# Editing a minibinder against a bacterial lipoprotein carrier

The starting design is a 66-residue minibinder that lays two helices against the outer-membrane lipoprotein carrier protein of a BD1-7 clade bacterium. Nothing here is measured: every structure and every effect is a prediction.

Target: MYMSSASKLFVFASVSLATTVVHAGSTLKDLESTLGSYKSLESNFSQTTIGTDANVLQTLTGVIKMQKPGQLRWAAEDPFPQLIVSDGKTIWQYDEDLEQVVIQDYQKQIETLNFLQLLEKPTLISAQFVLVPDANDKATVTNTENGNSYRLAAADPASPIKKVSFTFSGDTLTSASFTDSLKQVTHIAFTNMTLNKPIDKTEFKFEIPDGVDVIHQQ

Starting design: MTEEEKQAEIEKILSQMKLLSNQMKDAIKRIKEGDIENLDQLLDQLITGSKKYKKRSKELKEVLKQ

This is the structural model for those sequences.
């Protein structure tokens, strides 16, 4: 008879704060698997772009809605309204300040790597990036109490994204950053994230406003 | 519009114009450094920045007339 009742059996309930060291190869597959588990996501975001002199070049806040495959709504409202919509066949990019819509075929757009594609198709991460250690740190992944942080560099020096990082709380993406070919660094914070709740397809439709310039990009 | 609301709107517009100025200055710096590989993108940043800056200058004029 074991003392499964609590009266005289002391069962060690250990709360383990596990810090794990993960090898670089399996760590990329873990990152890819976590982002790949996102069938859909909806979140508020805050975005800051910093130039080479550490000057703030841009700040944006807005909402992202993404539903795989290929459906995206990236709506930045303040202070520079911009809207990117994809229905999986066509991408519309609307800049309210410029009164302009750029229309591009989805398959053509995904030939040029951008940050949102890393969320849409995480296999691009393991295909095009490698984990990098800090200059003063031999670890390639920083484990925290509630999740992991990953730092990556593009394998191809001609990549439009030179570096990217992802930070998680548990399985939930909380922030990302990337360095572009202009050496500008963009930081994105995600809040109020909802994962894997179906999103109505009408969220991925776009109607061209009256009086805007329309540019078809090939 | 109250005087406090007017002043807050002016400061908001000027802050946006400062961000656009920083974008254009960053592009000019990269062009001066001889970044030919990104020249088309850098020139586009200047063109786009100036258009958005002009829009804010018109908005500023409207607020100042009130």
């Amino acid at each position: 008879m074991y003392m499964s009742s609590a009266s005289k059996l002391f069962v060690f309930a250990s709360v383990s704060l596990a810090t794990t060291v993960v090898h670089a190869g399996s760590t990329l597959k873990d990152l890819e698997s976590t982002l790949g588990s996102y069938k859909s996501l909806e979140s508020n975001f805050s975005q800051t772009t910093i130039g080479t002199d550490a000057n703030v070049l841009q700040t944006l806040t807005g909402v992202i809605k993404m539903q795989k495959p290929g459906q995206l709504r990236w709506a930045a409202e303040d202070p520079f309204p911009q809207l990117i919509v994809s229905d999986g066949k066509t991408i519309w990019q609307y800049d309210e300040d410029l009164e302009q819509v750029v229309i591009q075929d989805y398959q053509k757009q995904i030939e040029t790597l951008n940050f949102l594609q890393l969320l849409e198709k995480p296999t691009l991460i393991s295909a095009q990036f490698v984990l990098v250690p800090d200059a003063n740190d031999k670890a390639t992944v920083t484990n925290t109490e509630n999740g992991n942080s990953y730092r990556l560099a593009a394998a191809d020096p001609a990549s439009p994204i030179k570096k990217v990082s992802f930070t998680f709380s548990g399985d939930t993406l909380t922030s990302a950053s990337f360095t572009d070919s202009l050496k500008q660094v963009t930081h994105i914070a995600f809040t109020n994230m909802t994962l894997n709740k179906p999103i109505d397809k009408t969220e991925f439709k776009f109607e061209i406003p009256d009086g805007v310039d329309v540019i078809h990009q090939q | 519009m109250t005087e406090e609301e007017k002043q807050a709107e002016i400061e908001k517009i000027l802050s946006q114009m400062k961000l656009l100025s920083n974008q254009m200055k960053d592009a000019i710096k990269r062009i001066k450094e001889g970044d030919i590989e990104n020249l088309d993108q850098l020139l586009d940043q200047l063109i786009t920045g100036s258009k958005k800056y002009k829009k804010r200058s018109k908005e500023l004029k409207e607020v100042l007339k009130q």

The binder's first helix runs past the target's F80, V56 and L57 to the loop holding T52 and D53. Its connecting loop and the start of its second helix meet target L182. Farther along, that helix faces target D95, D97 and L98.

Each mutant is compared with the parent sequence, the best design up to that point. Edited positions always belong to the binder.

## K55→H

Q: K55, in the second helix, forms a salt bridge with target D97. What does K55→H do?

A: Predicted affinity falls. Histidine only grazes D97, and binder D26 loses its hydrogen bonds to target T52. A shorter, mostly neutral side chain is probably a poor partner for the aspartate.

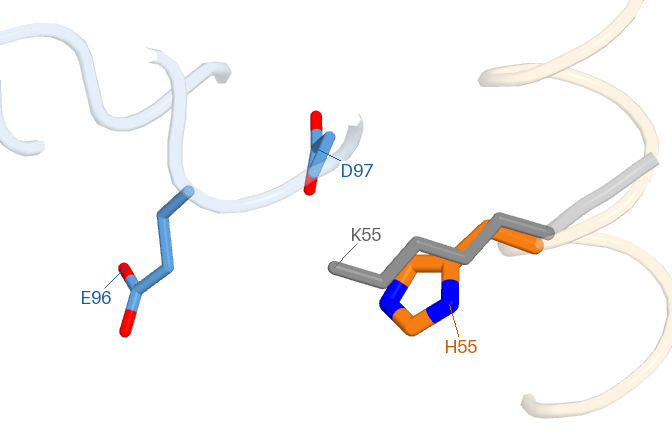
K55→H near target E96 and D97, with the old side chain gray, the new one orange and target residues blue. The close-ups each come from a single predicted structure, whose polar contacts are dashed; the description keeps to bonds found in a majority of the models.

## K52→D

Q: One turn earlier, K52 pairs with target D95 and lies against D97 and L98. How does K52→D fare?

A: It is far less likely to bind, by the model, which finds no reliable placement for it. Aspartate would bring negative charge to an already acidic patch, so repulsion is a plausible cause.

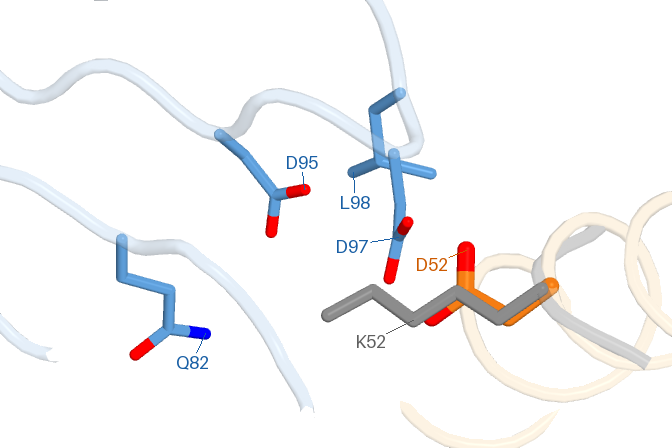
K52→D, overlaid on the parent's pose, with target Q82, D95, D97 and L98.

## Q16→M, N22→Y, L42→W and K51→A

Q: In the first helix, Q16 touches target P79 and F80, and N22 hydrogen-bonds to the V56 backbone. In the second, L42 meets target L182 and K51 meets L98. What follows from Q16→M, N22→Y, L42→W and K51→A?

A: The mutant is predicted to bind far worse. Its position on the target is uncertain, so new contacts cannot be read. The large aromatic rings may crowd the interface, but no edit is isolated.

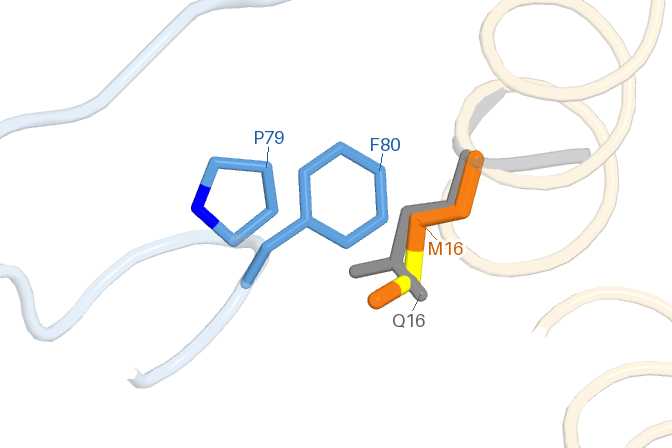
Q16→M, overlaid on the parent's pose, beside target P79 and F80.

## Q16→I, N38→L, L42→Y and K52→Q

Q: Q16 rests on target P79 and F80, loop residue N38 joins L42 against L182, and K52 pairs with D95. What about Q16→I, N38→L, L42→Y and K52→Q?

A: Predicted affinity falls sharply. The first three keep their partners, while Q52 hydrogen-bonds to target D97 but gives up D95 and L98. Binder R56 also leaves F80. The missing positive charge at 52 is a suspect, as with K52→D.

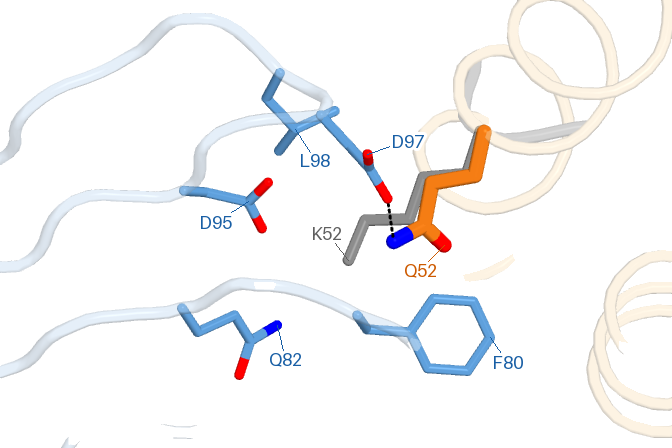
K52→Q among target F80, Q82, D95, D97 and L98.

## R30→Q

Q: R30, late in the first helix, lies against target L182 and hydrogen-bonds to its backbone. What does R30→Q change?

A: The edit is predicted to strengthen binding, and this mutant becomes the parent sequence. Glutamine keeps the backbone bond and touches target T52. Binder N22 gains contact with L57, D26 with G51, and Q41 hydrogen-bonds to S181. The smaller side chain may let both helices settle closer.

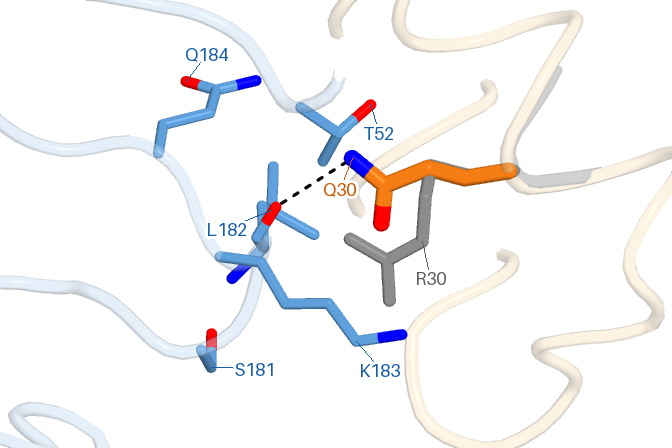
R30→Q with target T52, S181, L182, K183 and Q184.

## L20→I, Q23→N, D26→E and K29→Q

Q: Along the first helix, L20 touches target F80, Q23 bonds to the L57 backbone, D26 to T52 and Q184, and K29 now to T52. How do L20→I, Q23→N, D26→E and K29→Q fare together?

A: They are predicted to weaken binding. I20 keeps F80, and E26 keeps T52 but not Q184, remaining near the like-charged D53. N23 hardly reaches L57, and Q29 has no lasting partner. The lost hydrogen bonds may add up.

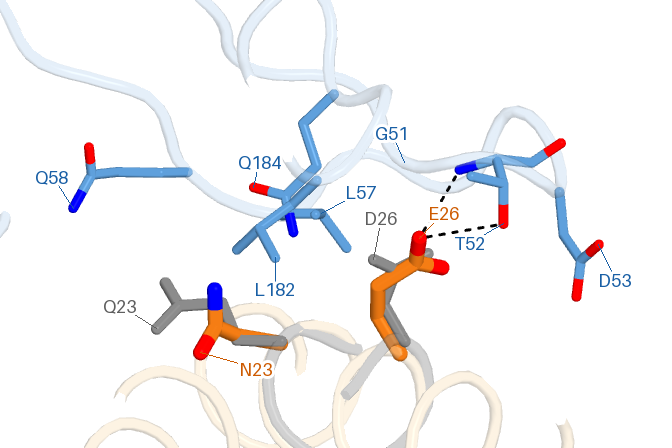
D26→E and Q23→N near target T52, D53, L57 and Q184.

## L19→Y, Q23→F, K29→E and K52→D

Q: L19 nestles among target V56, L57 and F80. Q23 bonds to L57, K29 to T52, and K52 pairs with D95. What comes of L19→Y, Q23→F, K29→E and K52→D?

A: By the model, this mutant is much less likely to bind, and it has no dependable pose. K52→D does similar harm alone, so little can be inferred about the other edits.

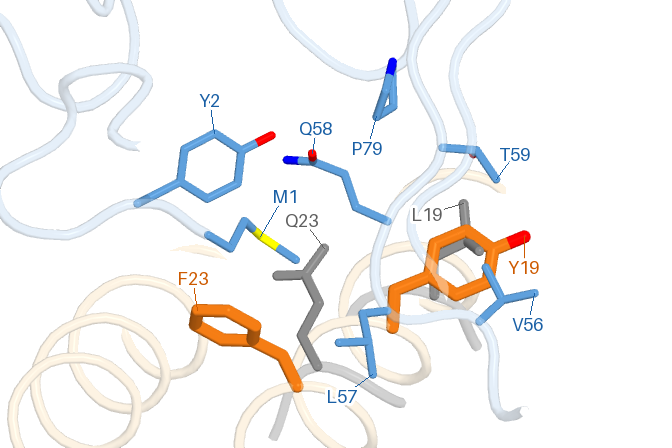
L19→Y and Q23→F near target V56, L57, Q58, T59 and P79.

## L19→I, D26→R, Q41→R and Q45→N

Q: L19 touches target V56, L57 and F80, and D26 bonds to T52 and Q184. In the second helix, Q41 bonds to S181 and Q45 to Q184. What do L19→I, D26→R, Q41→R and Q45→N do?

A: Binding is predicted to weaken greatly. I19 retains only F80. R41 preserves its contacts, but R26 loses the T52 backbone, neither it nor N45 bonds to Q184, and binder N22 releases V56. The first helix seems to sit less snugly.

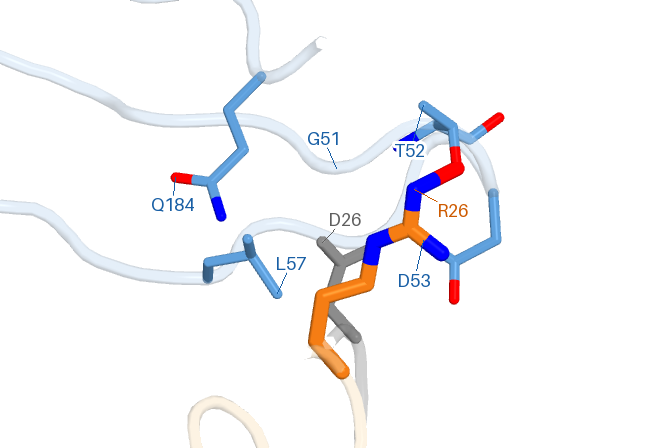
D26→R with target G51, T52, D53, L57 and Q184.

## R56→N

Q: R56, in the second helix, bonds to the backbone of target P79, lies against F80 and forms a salt bridge with D97. What happens with R56→N?

A: Predicted affinity falls steeply. Asparagine merely brushes F80. It probably lacks both the reach and the charge to link that loop with D97.

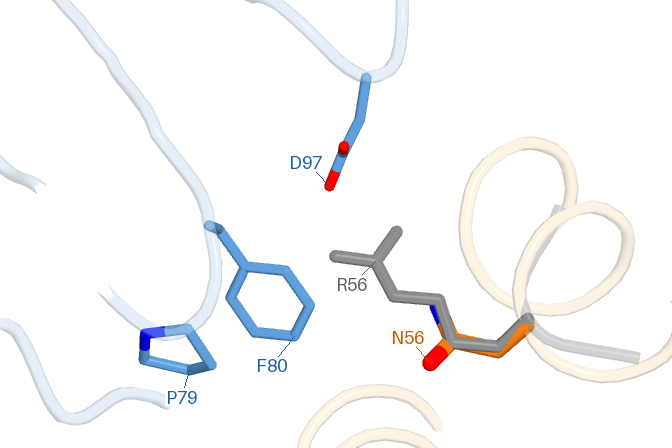
R56→N beside target P79, F80 and D97.

## E11→K, Q16→D, D26→E and G49→A

Q: E11 in the first helix and G49 in the second have no regular target partner. Q16 touches P79 and F80, while D26 bonds to T52 and Q184 near the acidic D53. What about E11→K, Q16→D, D26→E and G49→A?

A: This mutant is predicted to bind better and becomes the parent sequence. K11 and A49 make no lasting contact, and D16 touches only F80. E26 drops Q184, but lies against T52, keeps its bonds there and no longer crowds D53.

Eased repulsion may help, as may alanine's greater preference for helices. No edit earns the credit alone, and D26→E also appears in an earlier, unfavorable combination.

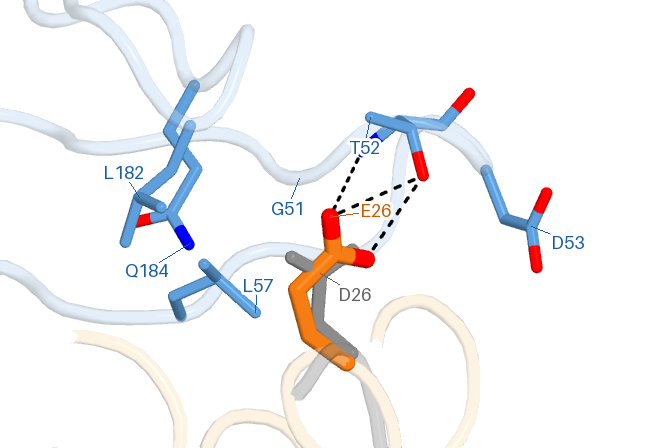
D26→E with target G51, T52, D53, L57, L182 and Q184.

## L20→M, Q23→E, Q30→I and L42→Y

Q: L20 touches target F80 and L42 touches L182, while Q23 and Q30 bond to the backbones of L57 and L182. How do L20→M, Q23→E, Q30→I and L42→Y fare?

A: The mutant is far less likely to bind, by the model. M20 and Y42 keep their partners, but both backbone bonds vanish, as does one from binder N38 to target S181. Neither glutamate nor isoleucine has glutamine's side-chain hydrogen-bond donor, which may explain the loss.

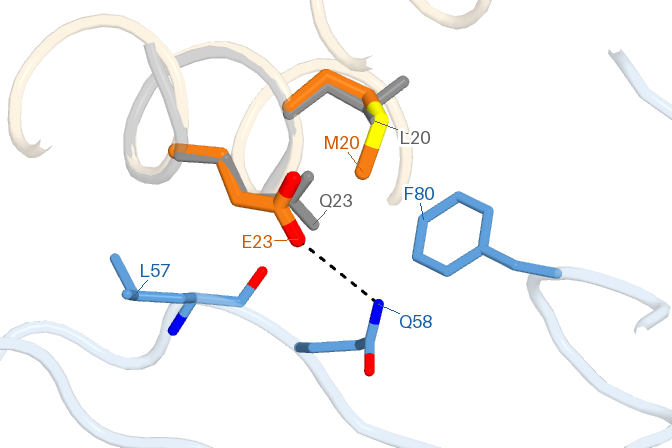
Q23→E and L20→M near target L57, Q58 and F80.

## L19→I, N22→K, E26→S and K32→A

Q: In the first helix, L19 touches target V56, L57 and F80, N22 bonds to V56, E26 bonds to T52, and K32 has no fixed partner. What follows from L19→I, N22→K, E26→S and K32→A?

A: Predicted affinity falls. I19 keeps only F80, K22 skims the target, and A32 stays unengaged. S26 touches only L57, and binder K29 also lets go of T52. Serine is probably too short to hold that loop, though the edits act together.

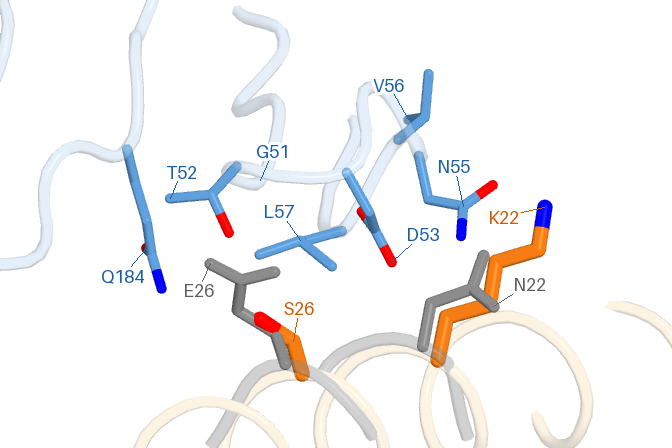
E26→S and N22→K near target T52, D53, N55, V56 and L57.

## R56→H

Q: R56 still links target P79, F80 and D97. What does R56→H do?

A: It is predicted to weaken binding. Histidine lies against F80 and hydrogen-bonds to D97, but loses the salt bridge and the P79 bond. This partial imitation of arginine may be why it costs less than asparagine.

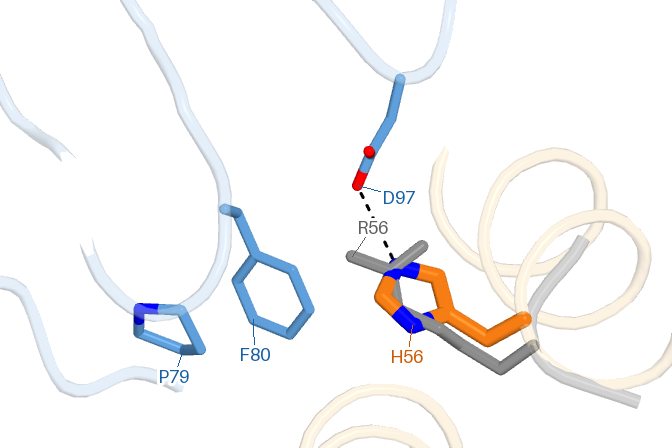
R56→H beside target P79, F80 and D97.

## L19→I, N22→H, Q23→N and L42→R

Q: L19 touches target V56, L57 and F80, N22 and Q23 bond to the V56 and L57 backbones, and L42 meets L182. What about L19→I, N22→H, Q23→N and L42→R?

A: The mutant is predicted to bind much worse. I19 and N23 keep their contacts this time, and R42 bonds to the L182 backbone. However, H22 trades V56 and L57 for N55, binder Q30 switches from L182 to T52, and Q41 releases S181. These shifts do not clearly explain so large a drop.

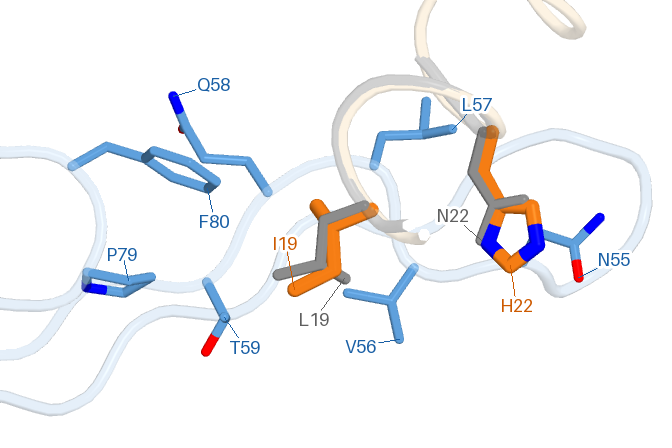
L19→I and N22→H near target N55, V56, L57 and F80.

## L20→F, E26→G, N38→K and K55→L

Q: L20 touches target F80, E26 bonds to T52, N38 bonds to the S181 backbone, and K55 pairs with D97. What comes of L20→F, E26→G, N38→K and K55→L?

A: Predicted affinity falls a long way. F20 and G26 disengage, and binder L19 leaves F80. K38 and L55 still touch the target but lose their polar links, although binder K52 now pairs with D97. The losses probably accumulate, and glycine may also loosen the helix.

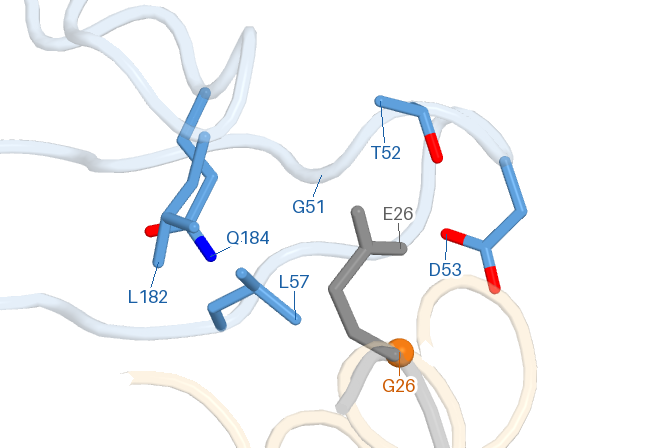
E26→G with target G51, T52, D53, L57, L182 and Q184.

## Q41→A

Q: Q41, early in the second helix, bonds to target S181 and touches L182. What does Q41→A do?

A: Predicted affinity is about unchanged, and the parent sequence stays. Alanine still touches L182, so the lost hydrogen bond seems to contribute little.

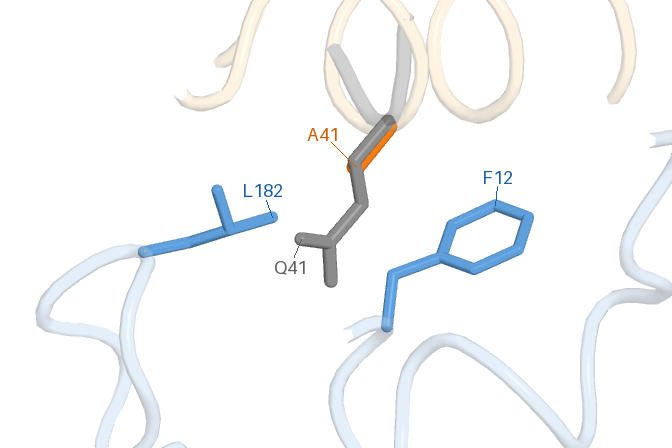
Q41→A near target F12 and L182, with the parent overlaid on the new pose.

## K12→E

Q: K12, in the first helix, makes only glancing contact with target D78. How does K12→E fare?

A: The mutant is less likely to bind, by the model. Glutamate has no lasting partner. The contacts explain little, but reversing the charge near D78 could turn a longer-range attraction into repulsion.

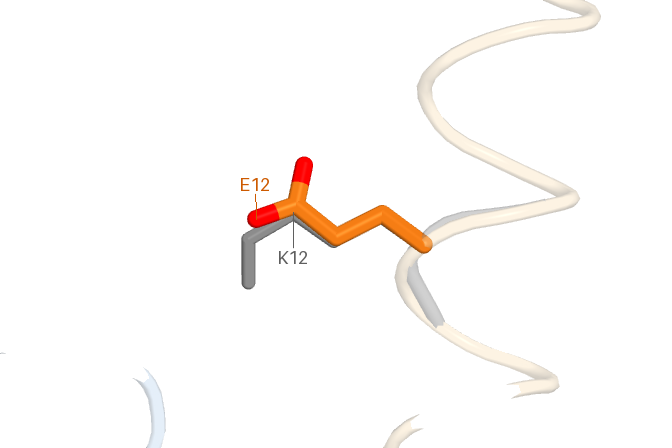
K12→E, with the parent overlaid on the new pose and no target residue near enough to draw.

## K51→I

Q: K51, in the second helix, lies against target L98. What does K51→I change?

A: The mutant is predicted to bind about as well, and the edit is not kept. Isoleucine still touches L98, and binder T48 joins it. This position appears to use lysine's hydrocarbon stem more than its charge.

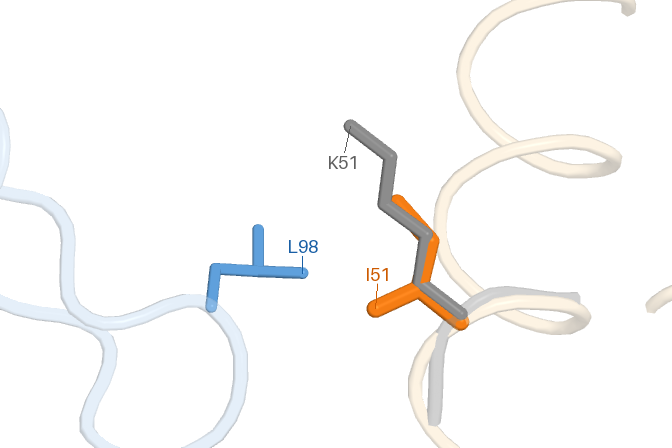
K51→I against target L98.

## The resulting design

The best design carries E11→K, Q16→D, D26→E, R30→Q and G49→A. It is predicted to bind far better than the start, with a confidently modelled interface.

Final design: MTEEEKQAEIKKILSDMKLLSNQMKEAIKQIKEGDIENLDQLLDQLITASKKYKKRSKELKEVLKQ

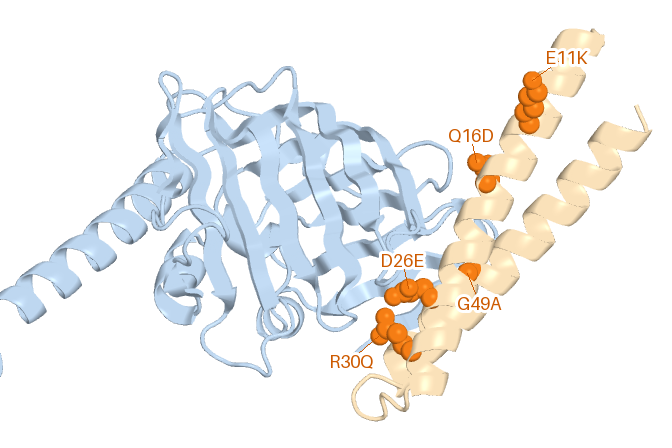
The whole final complex, with the target pale blue, the binder pale orange and side chains that differ from the start as orange spheres.

## What this target wants

The predictions favor long, positive side chains facing target D95 and D97: lysine at binder positions 52 and 55, and arginine at 56, which also reaches P79 and F80. Single edits support all three. They also favor glutamine over arginine at 30, bonding to the L182 backbone.

Evidence elsewhere comes from combined edits and is less certain. It favors leucines at 19 and 20 against the target's V56, L57 and F80 patch, and at 42 against L182. It also favors the amides N22, Q23 and N38 for bonding to the target's backbone, with E26 and K29 holding the T52 loop.

Position 41 tolerates alanine, and 51 tolerates isoleucine. The predictions argue against acidic residues at 12 or 52, shorter neutral replacements at 55 or 56, and combinations that strip hydrogen bonds from the target's backbone.